# A nanobody against an anti-sigma-factor antagonist

The starting design was a nanobody of 113 residues, set against a largely helical face of an anti-sigma-factor antagonist from unclassified Candidatus Kentron.

Target sequence: MTEPASMAELQAMGKGKFSLSGELTFTSVASLWRKGEYPFPNTNRVALDLSEVIHSDSAGLALMVEWLRQSKTRDAIIEIHNIPKQMLSLARTAGIDFLLEMPEPKSQE

Starting nanobody: DVQLVESGGGLVQPGGSLRLSCAASESGFLDGALAWYRQGPGEQRELVAVIVAESLTAYADSVKGRFTISRDNAKNMVYLLMSNLRPEDTAVYYCNRFLDGPWGQGTQVTVSS

Computed backbone of the complex, before any changes:
């Protein structure tokens, strides 16, 4: 019995809102890459909802980092919402959690 | 545009090791996620390893425990340390940004007795 391959789907919800769902793994993120580079419209603001992401590893974080990098070259802002705890933990380990959260700088303590 | 130059490939016996290097022409290139890919004979190019920042990595199942991706920001370099090589690792290896970028010429790795 074969398990389904890891799958991820990006769905436009209208008015600059997008939902990313499924598992963000090495395999599923690699498959998304083959569909195209930057999937968002040429707008100045995108709201990306991750509430339907059920699992993520370092590949999922790599996807977020790359989309954020590409948005900067287009003078666009991607607001990422409902970030999974595992993704936040990985981002903190790498020192890039500030890219994924609403800004509230940690105290120097 | 950023240019990517892969190097370090060659002919090696099964069980051997190689270290691939990738030089990027612009210092800001390493702000994003970086990856190694490979394309074997008659196969599609496949993602092998990715690195985010200096420490977060992910690997294809076929290379886990044998390959290590790393980077040196001061030298603007990314590396792939390959150990315990097998004939099925024979491929042209490419580096790139994780999801985007021009392709270099790659570096050939051949694992043969």
């Amino acid at each position: 019995m074969t398990e389904p391959a890891s799958m991820a789907e990006l769905q436009a919800m209208g008015k600059g809102k997008f939902s990313l769902s499924g598992e963000l793994t090495f395999t599923s993120v690699a498959s998304l890459w083959r569909k195209g580079e930057y999937p968002f419209p040429n707008t100045n603001r995108v709201a990306l909802d991750l509430s339907e992401v059920i699992h993520s590893d370092s590949a999922g974080l790599a996807l977020m980092v790359e989309w954020l990098r590409q948005s900067k070259t287009r003078d666009a802002i991607i607001e990422i919402h409902n970030i999974p705890k595992q993704m936040l933990s990985l981002a903190r380990t790498a020192g890039i959690d500030f890219l994924l959260e609403m800004p509230e700088p940690k105290s120097q303590e | 545009d950023v240019q990517l130059v892969e190097s370090g490939g060659g002919l090696v016996q099964p069980g051997g090791s190689l270290r691939l290097s990738c030089a990027a022409s612009e210092s800001g290139f390493l702000d994003g996620a970086l990856a190694w890919y490979r394309q074997g004979p008659g196969e599609q190019r496949e993602l092998v390893a990715v690195i985010v920042a200096e420490s977060l990595t992910a690997y294809a199942d076929s290379v886990k425990g044998r390959f290590t991706i790393s980077r040196d920001n001061a030298k603007n370099m990314v590396y792939l340390l390959m150990s315990n090589l097998r004939p099925e690792d024979t491929a042209v290896y490419y580096c790139n940004r994780f999801l985007d970028g021009p392709w270099g010429q790659g570096t050939q790795v051949t694992v043969s007795s």

We number each chain sequentially, with no antibody scheme. All structures and binding outcomes here were computed, and no experiment stands behind them.

The nanobody's CDR3 placed F98 against target V29, A62 and L63, and L99 against target W33, L63 and E66. Its D100 formed a salt bridge with target R69, which also lay near the binder's like-charged R97. In CDR2, L56 rested on target L61, L90 and A94. Binder L47, V50, A58 and A60 gathered around target F26, while framework Y37 and W103 met target W33.

A script chose the mutations, all in the nanobody. Each candidate was built on and compared with the template, the best design up to that point.

## A33Q + D100H

Taken as a pair, A33Q + D100H appeared binding-neutral in the prediction. In CDR1, Q33 traded alanine's contact with target A62 for packing on V65 and a hydrogen bond to E66. H100 hydrogen-bonded to target E37, but the salt bridge went, as did binder R97's packing on target R69. Gains and losses may have cancelled, and the template stayed.

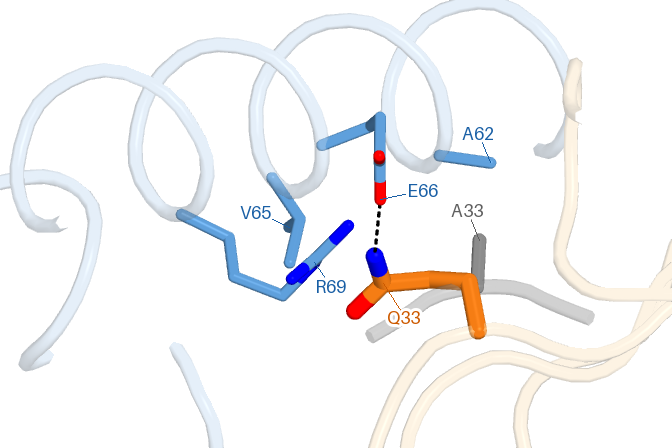
A33Q near target A62, V65, E66 and R69, with the old side chain gray, the new one orange and target residues blue. Here and below, any dashes link polar atoms that lie close in one sampled model; the description keeps to bonds found in a majority of the models.

## A33L + Y59W

For A33L + Y59W, the prediction was a large loss of affinity. No reliable pose emerged, leaving the cause open. Both mutations added bulk, one against target A62 and the other where CDR2 had only grazed target F26.

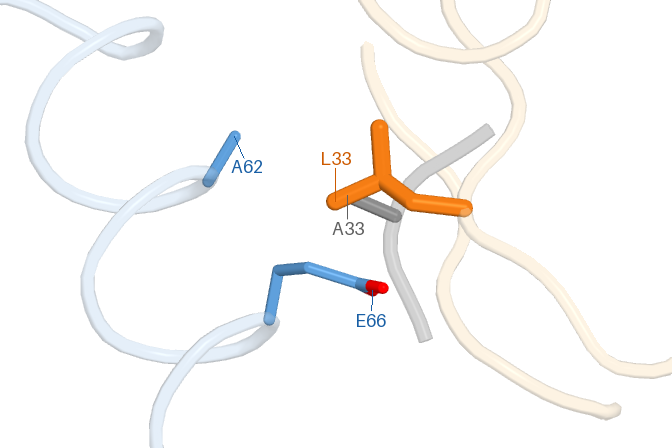
A33L beside target A62 and E66.

## A33Q + L56Y + Y59L

So, A33Q + L56Y + Y59L versus the template: the candidate was predicted to bind more weakly. Binder L56 had rested on a hydrophobic patch of the target, but the new complex was too uncertain to show how tyrosine sat there, or which mutation mattered.

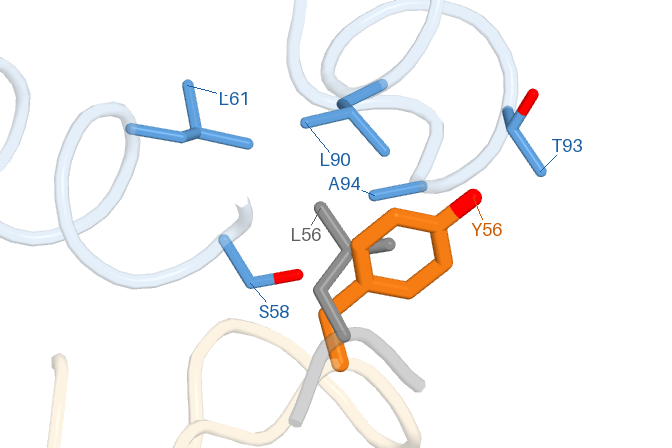
L56Y with target S58, L61, L90, T93 and A94.

## A58N + D100N

With A58N + D100N, predicted affinity increased. N58 kept alanine's packing on target F26 and added a hydrogen bond to target D57. N100 gave up the salt bridge and settled against target E37, while binder V52 gained contact with target L61. The amides plausibly suited these acidic neighbors, though we cannot divide the credit. This became the template.

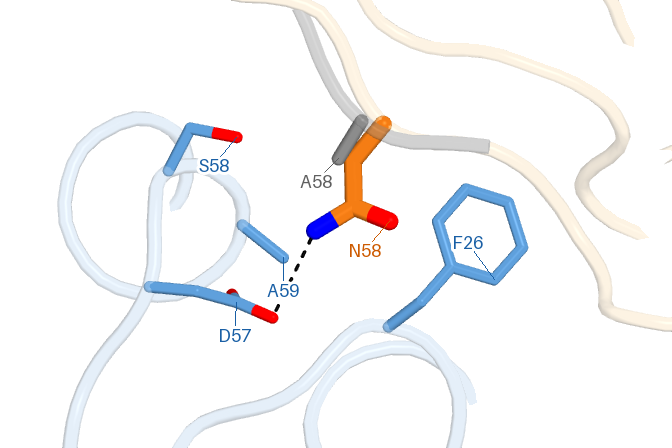
A58N among target F26, D57, S58 and A59.

## R97G + L99K

In the model, R97G + L99K made the binder less sticky toward the target. Glycine removed the like-charge pairing with target R69, but also most of that contact. Binder L99 had packed on target W33, L63 and E66 and made a backbone hydrogen bond to Q70; lysine kept only W33. The lost packing probably outweighed any electrostatic relief.

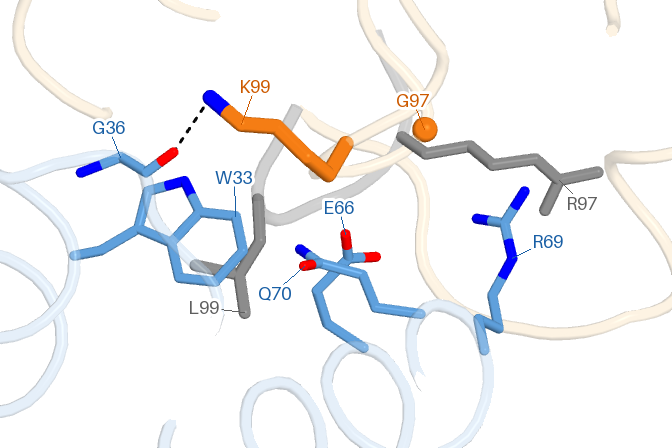
L99K and R97G near target W33, G36, E66, R69 and Q70, with the template laid onto the candidate's pose.

## D31E + A33Q + N100H

Taken together, D31E + A33Q + N100H appeared to disfavor predicted binding strongly. The original residues had brushed target V65 and packed on target A62 and E37, respectively. Their replacements could not be placed with confidence, so contacts did not explain the drop.

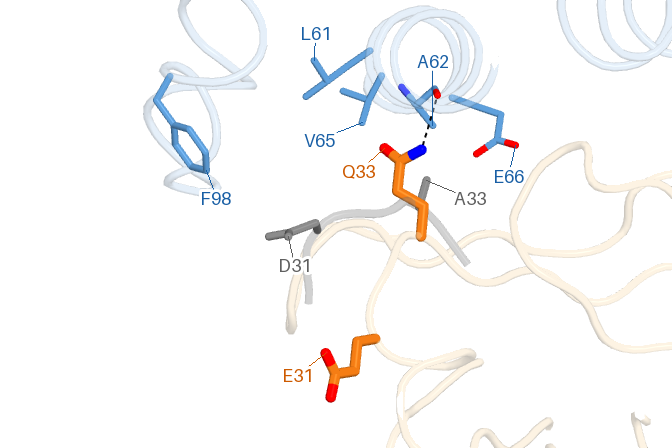
A33Q and D31E with the target's L61, A62, V65, E66 and F98.

## S55N + N58T + L99I

Candidate S55N + N58T + L99I brought a predicted loss of affinity. N55 found no lasting partner. T58 packed on target F26 and A59 but lost the hydrogen bond to D57. I99 merely skimmed target E37, E66, R69 and Q70, suggesting that isoleucine, branched closer to the backbone, could not reproduce leucine's fit.

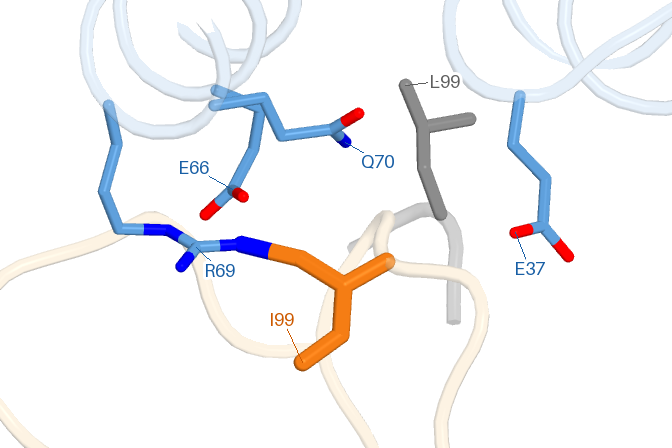
L99I near target E37, E66, R69 and Q70, with the template laid onto the candidate's pose.

## N58D + F98V + L99E

Against the template, N58D + F98V + L99E was expected to bind far more weakly. There was no dependable pose to inspect. Valine shrank the side chain that had spanned target V29, A62, L63 and E66, and the other mutations introduced acids where target D57 and E66 had been partners. Any of these could have contributed.

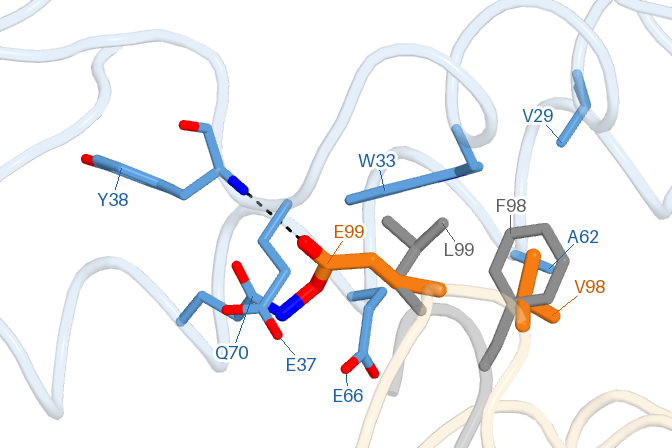
L99E and F98V with target V29, W33, E37, Y38, A62, E66 and Q70.

## G32H + L99K

The computed affinity of G32H + L99K decreased. H32 reached target R69, where glycine had only brushed V65 and E66. K99 packed on target E66 alone, losing W33, L63 and the backbone bond to Q70. Lysine had now twice failed to keep leucine's hydrophobic contacts intact, a likely cost.

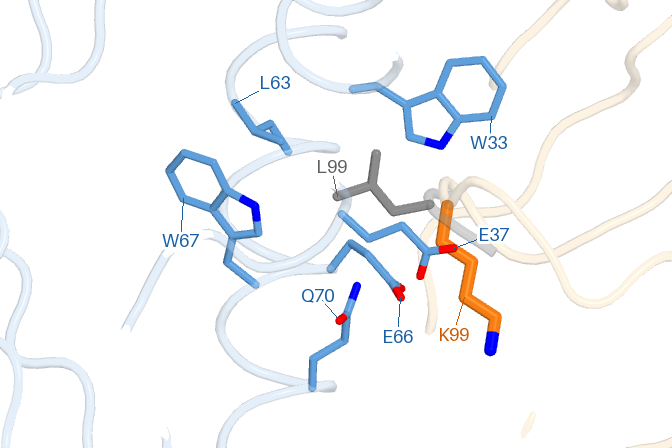
L99K among target W33, E37, L63, E66, W67 and Q70.

## A33G + Y59M + F98I

A33G + Y59M + F98I left the binder much less sticky in the prediction, and its placement was unresolved. Both A33 and F98 had packed on target A62, so losing a methyl group and an aromatic ring may have hollowed out the interface there.

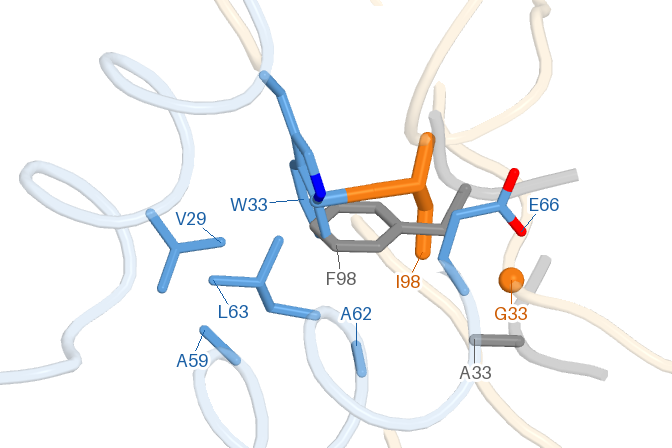
F98I and A33G with target V29, W33, A59, A62, L63 and E66.

## L56Y + N100H + G101N

As a set, L56Y + N100H + G101N appeared to favor predicted binding. Where leucine had touched target L90 and A94, Y56 also covered S58, L61 and T93 and hydrogen-bonded to L90's backbone. H100 moved from packing on target E37 to hydrogen bonds with E66 and R69. N101 packed on and hydrogen-bonded to target E37, which glycine had hardly reached.

Binder Q44 and R45 also gained hydrogen bonds to target R34, and binder N58 gained one to target S58. Y56 and H100 had each appeared in losing candidates, so context evidently mattered. All three mutations entered the template.

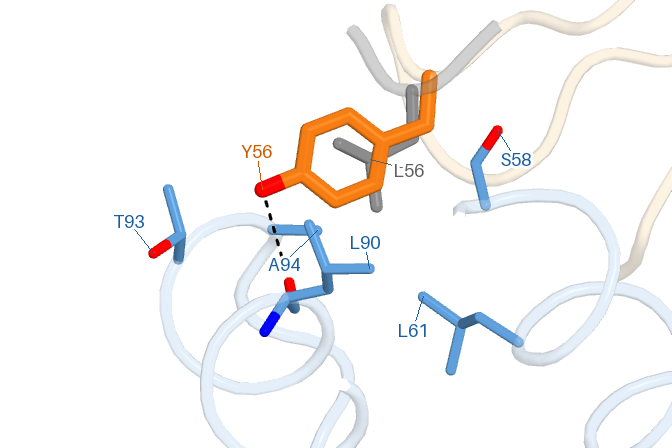
L56Y with target S58, L61, L90, T93 and A94.

## Y56L + N58L + H100D

For Y56L + N58L + H100D, we saw a steep predicted loss. No trustworthy pose was found. The mutations removed side chains that had hydrogen-bonded to target L90, D57, S58, E66 and R69, which may together have anchored the binder.

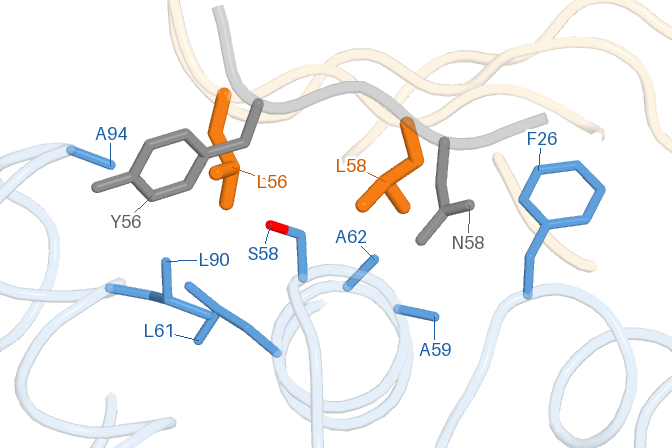
Y56L and N58L with target F26, S58, A59, L61, A62, L90 and A94.

## V52I + N58D + Y59L

Set beside the template, V52I + N58D + Y59L was predicted to bind more tightly. I52 kept target L61 and A62 and reached V65 as well. D58 retained the packing on target F26 and the hydrogen bond to S58, though not the one to D57. L59, like tyrosine, scarcely touched target F26.

Binder F98 gained target A59 and binder H100 gained target E37, while the framework lost its contacts with target R34 and A30. Fuller packing along the helix may explain the net gain. This became the template.

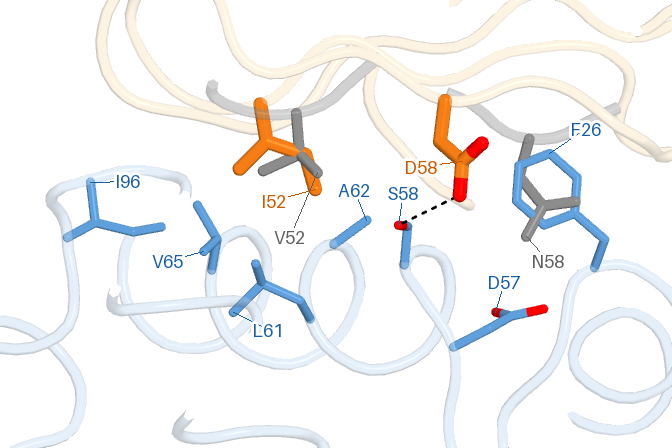
V52I and N58D among target F26, D57, S58, L61, A62, V65 and I96.

## G32I + D58I + R97K

With G32I + D58I + R97K, modelled affinity fell sharply. The pose was too uncertain to assign a cause. Isoleucine's side chain could not replace D58's hydrogen bond to target S58, and bulk at binder position 32 might have crowded target V65, E66 and R69.

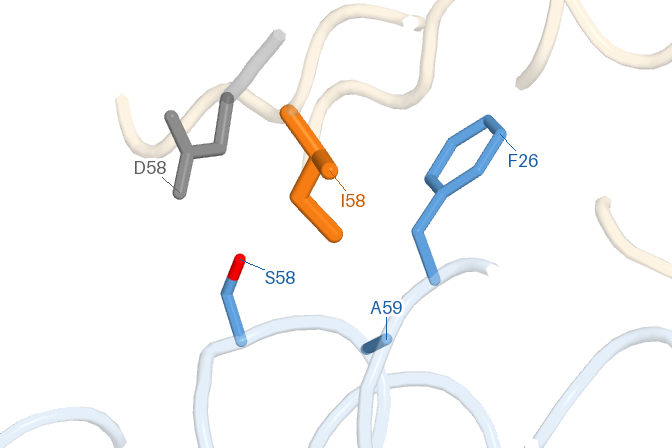
D58I beside target F26, S58 and A59.

## D31Y + G32W + A33W

D31Y + G32W + A33W made the binder far less sticky in the model, with no convincing pose. Three large aromatics replaced small residues that had lain lightly against the target helix from A62 to R69. Crowding was a reasonable, unconfirmed explanation.

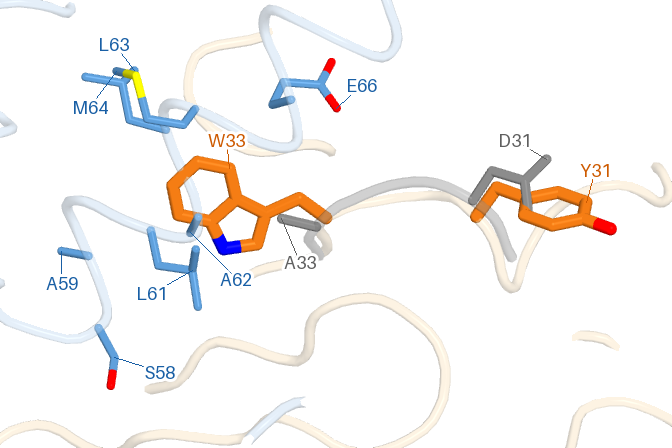
A33W and D31Y with target S58, A59, L61, A62, L63, M64 and E66, the candidate laid onto the template's pose.

## G28S + D31E + A33Q

Taken together, G28S + D31E + A33Q appeared to leave predicted binding about unchanged. S28 made no stable contact, and E31 only grazed target R69. Q33 kept target A62, added V65 and E66, and hydrogen-bonded to E66. Other packing shifted both ways, with binder R97 again losing target R69 and binder F98 losing target A59. The extra contacts brought no net benefit, and the template stayed.

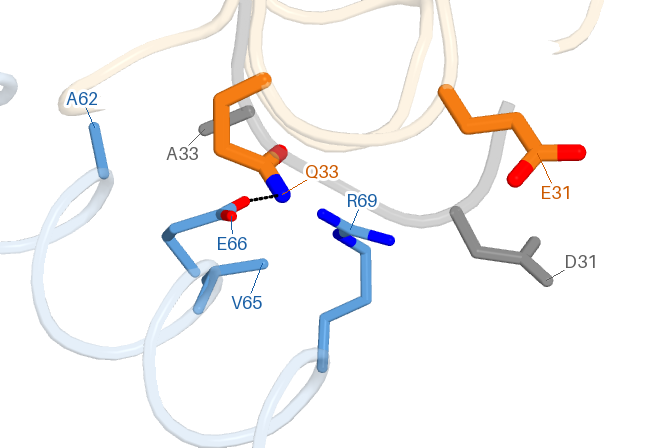
A33Q and D31E near target A62, V65, E66 and R69.

## L59Y + H100D + N101G

Candidate L59Y + H100D + N101G gave a large predicted loss. Binder position 59 remained marginal. D100 restored the salt bridge to target R69, but sat near the like-charged E66 and lacked histidine's hydrogen bonds to E66 and Q70. G101 let go of target E37. One salt bridge apparently could not replace that polar network.

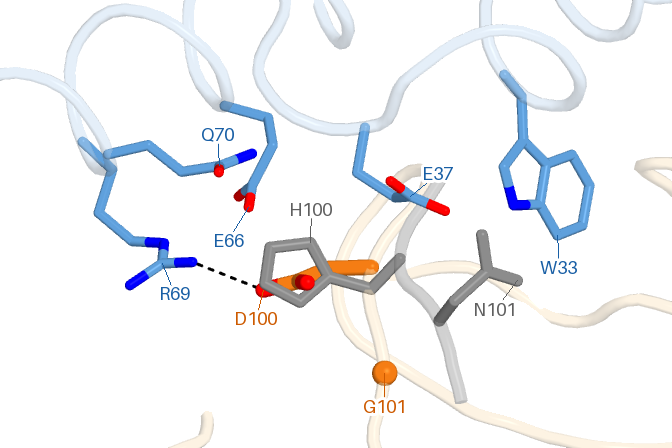
H100D and N101G with target W33, E37, E66, R69 and Q70.

## F98N + N101H

So, F98N + N101H versus the template: far weaker predicted binding. The model could not settle on a pose. A small polar amide was probably a poor substitute for the ring against target V29, A59, A62 and L63, although disturbing N101's hold on target E37 may also have counted.

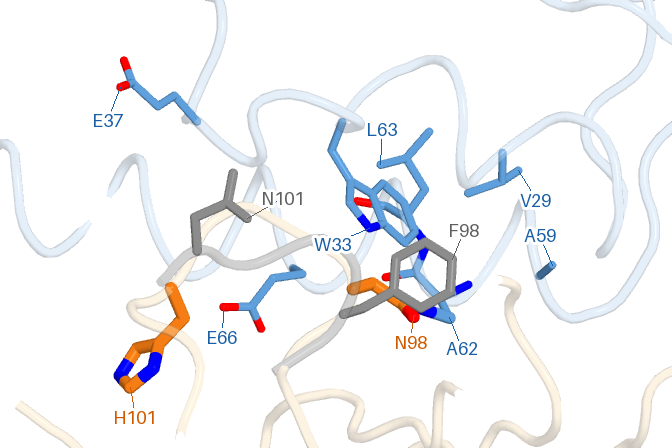
F98N and N101H with target V29, W33, E37, A59, A62, L63 and E66.

## The final design

The best design was the template reached with V52I + N58D + Y59L. Relative to the start, it carried V52I + L56Y + A58D + Y59L + D100H + G101N. Its predicted binding was far better, with moderate confidence in the interface.

Final nanobody: DVQLVESGGGLVQPGGSLRLSCAASESGFLDGALAWYRQGPGEQRELVAVIIAESYTDLADSVKGRFTISRDNAKNMVYLLMSNLRPEDTAVYYCNRFLHNPWGQGTQVTVSS

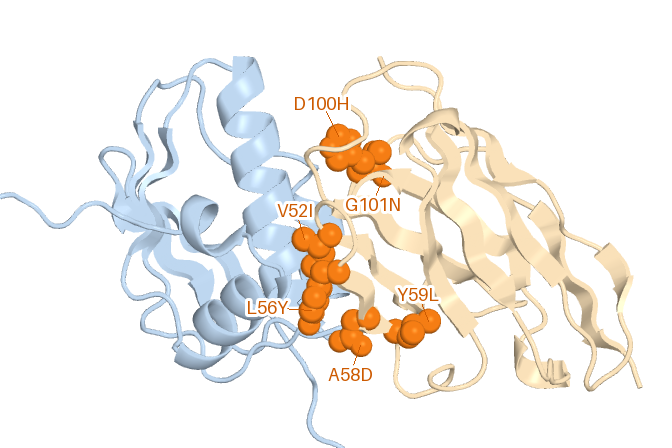
The final complex, with the target pale blue, the binder pale orange and side chains that differ from the start as orange spheres.

## What this target wanted

Mutations always came in groups, so these preferences remain inferences. The predictions favored a hydrophobic center: binder F98 against target V29, A59, A62 and L63, L99 on target W33, and I52 along target L61, A62 and V65. Framework Y37 and R45 also packed on target W33, while binder L47, V50 and A60 met target F26.

Around that center, they favored side chains that could both pack and hydrogen-bond. In the final model, binder Y56 lay on target T93 and A94 and bonded to S58. Binder position 58 took asparagine or aspartate beside target F26 and S58. Binder H100 engaged target E66, R69 and Q70, and N101 held target E37.

The predictions argued against replacing binder F98, L99 or R97, putting leucine or isoleucine at 58, or returning to aspartate at 100. They also favored keeping binder G32 and A33 small: glutamine at 33 was at best neutral, and every candidate with a bulky hydrophobic residue at either position fared much worse.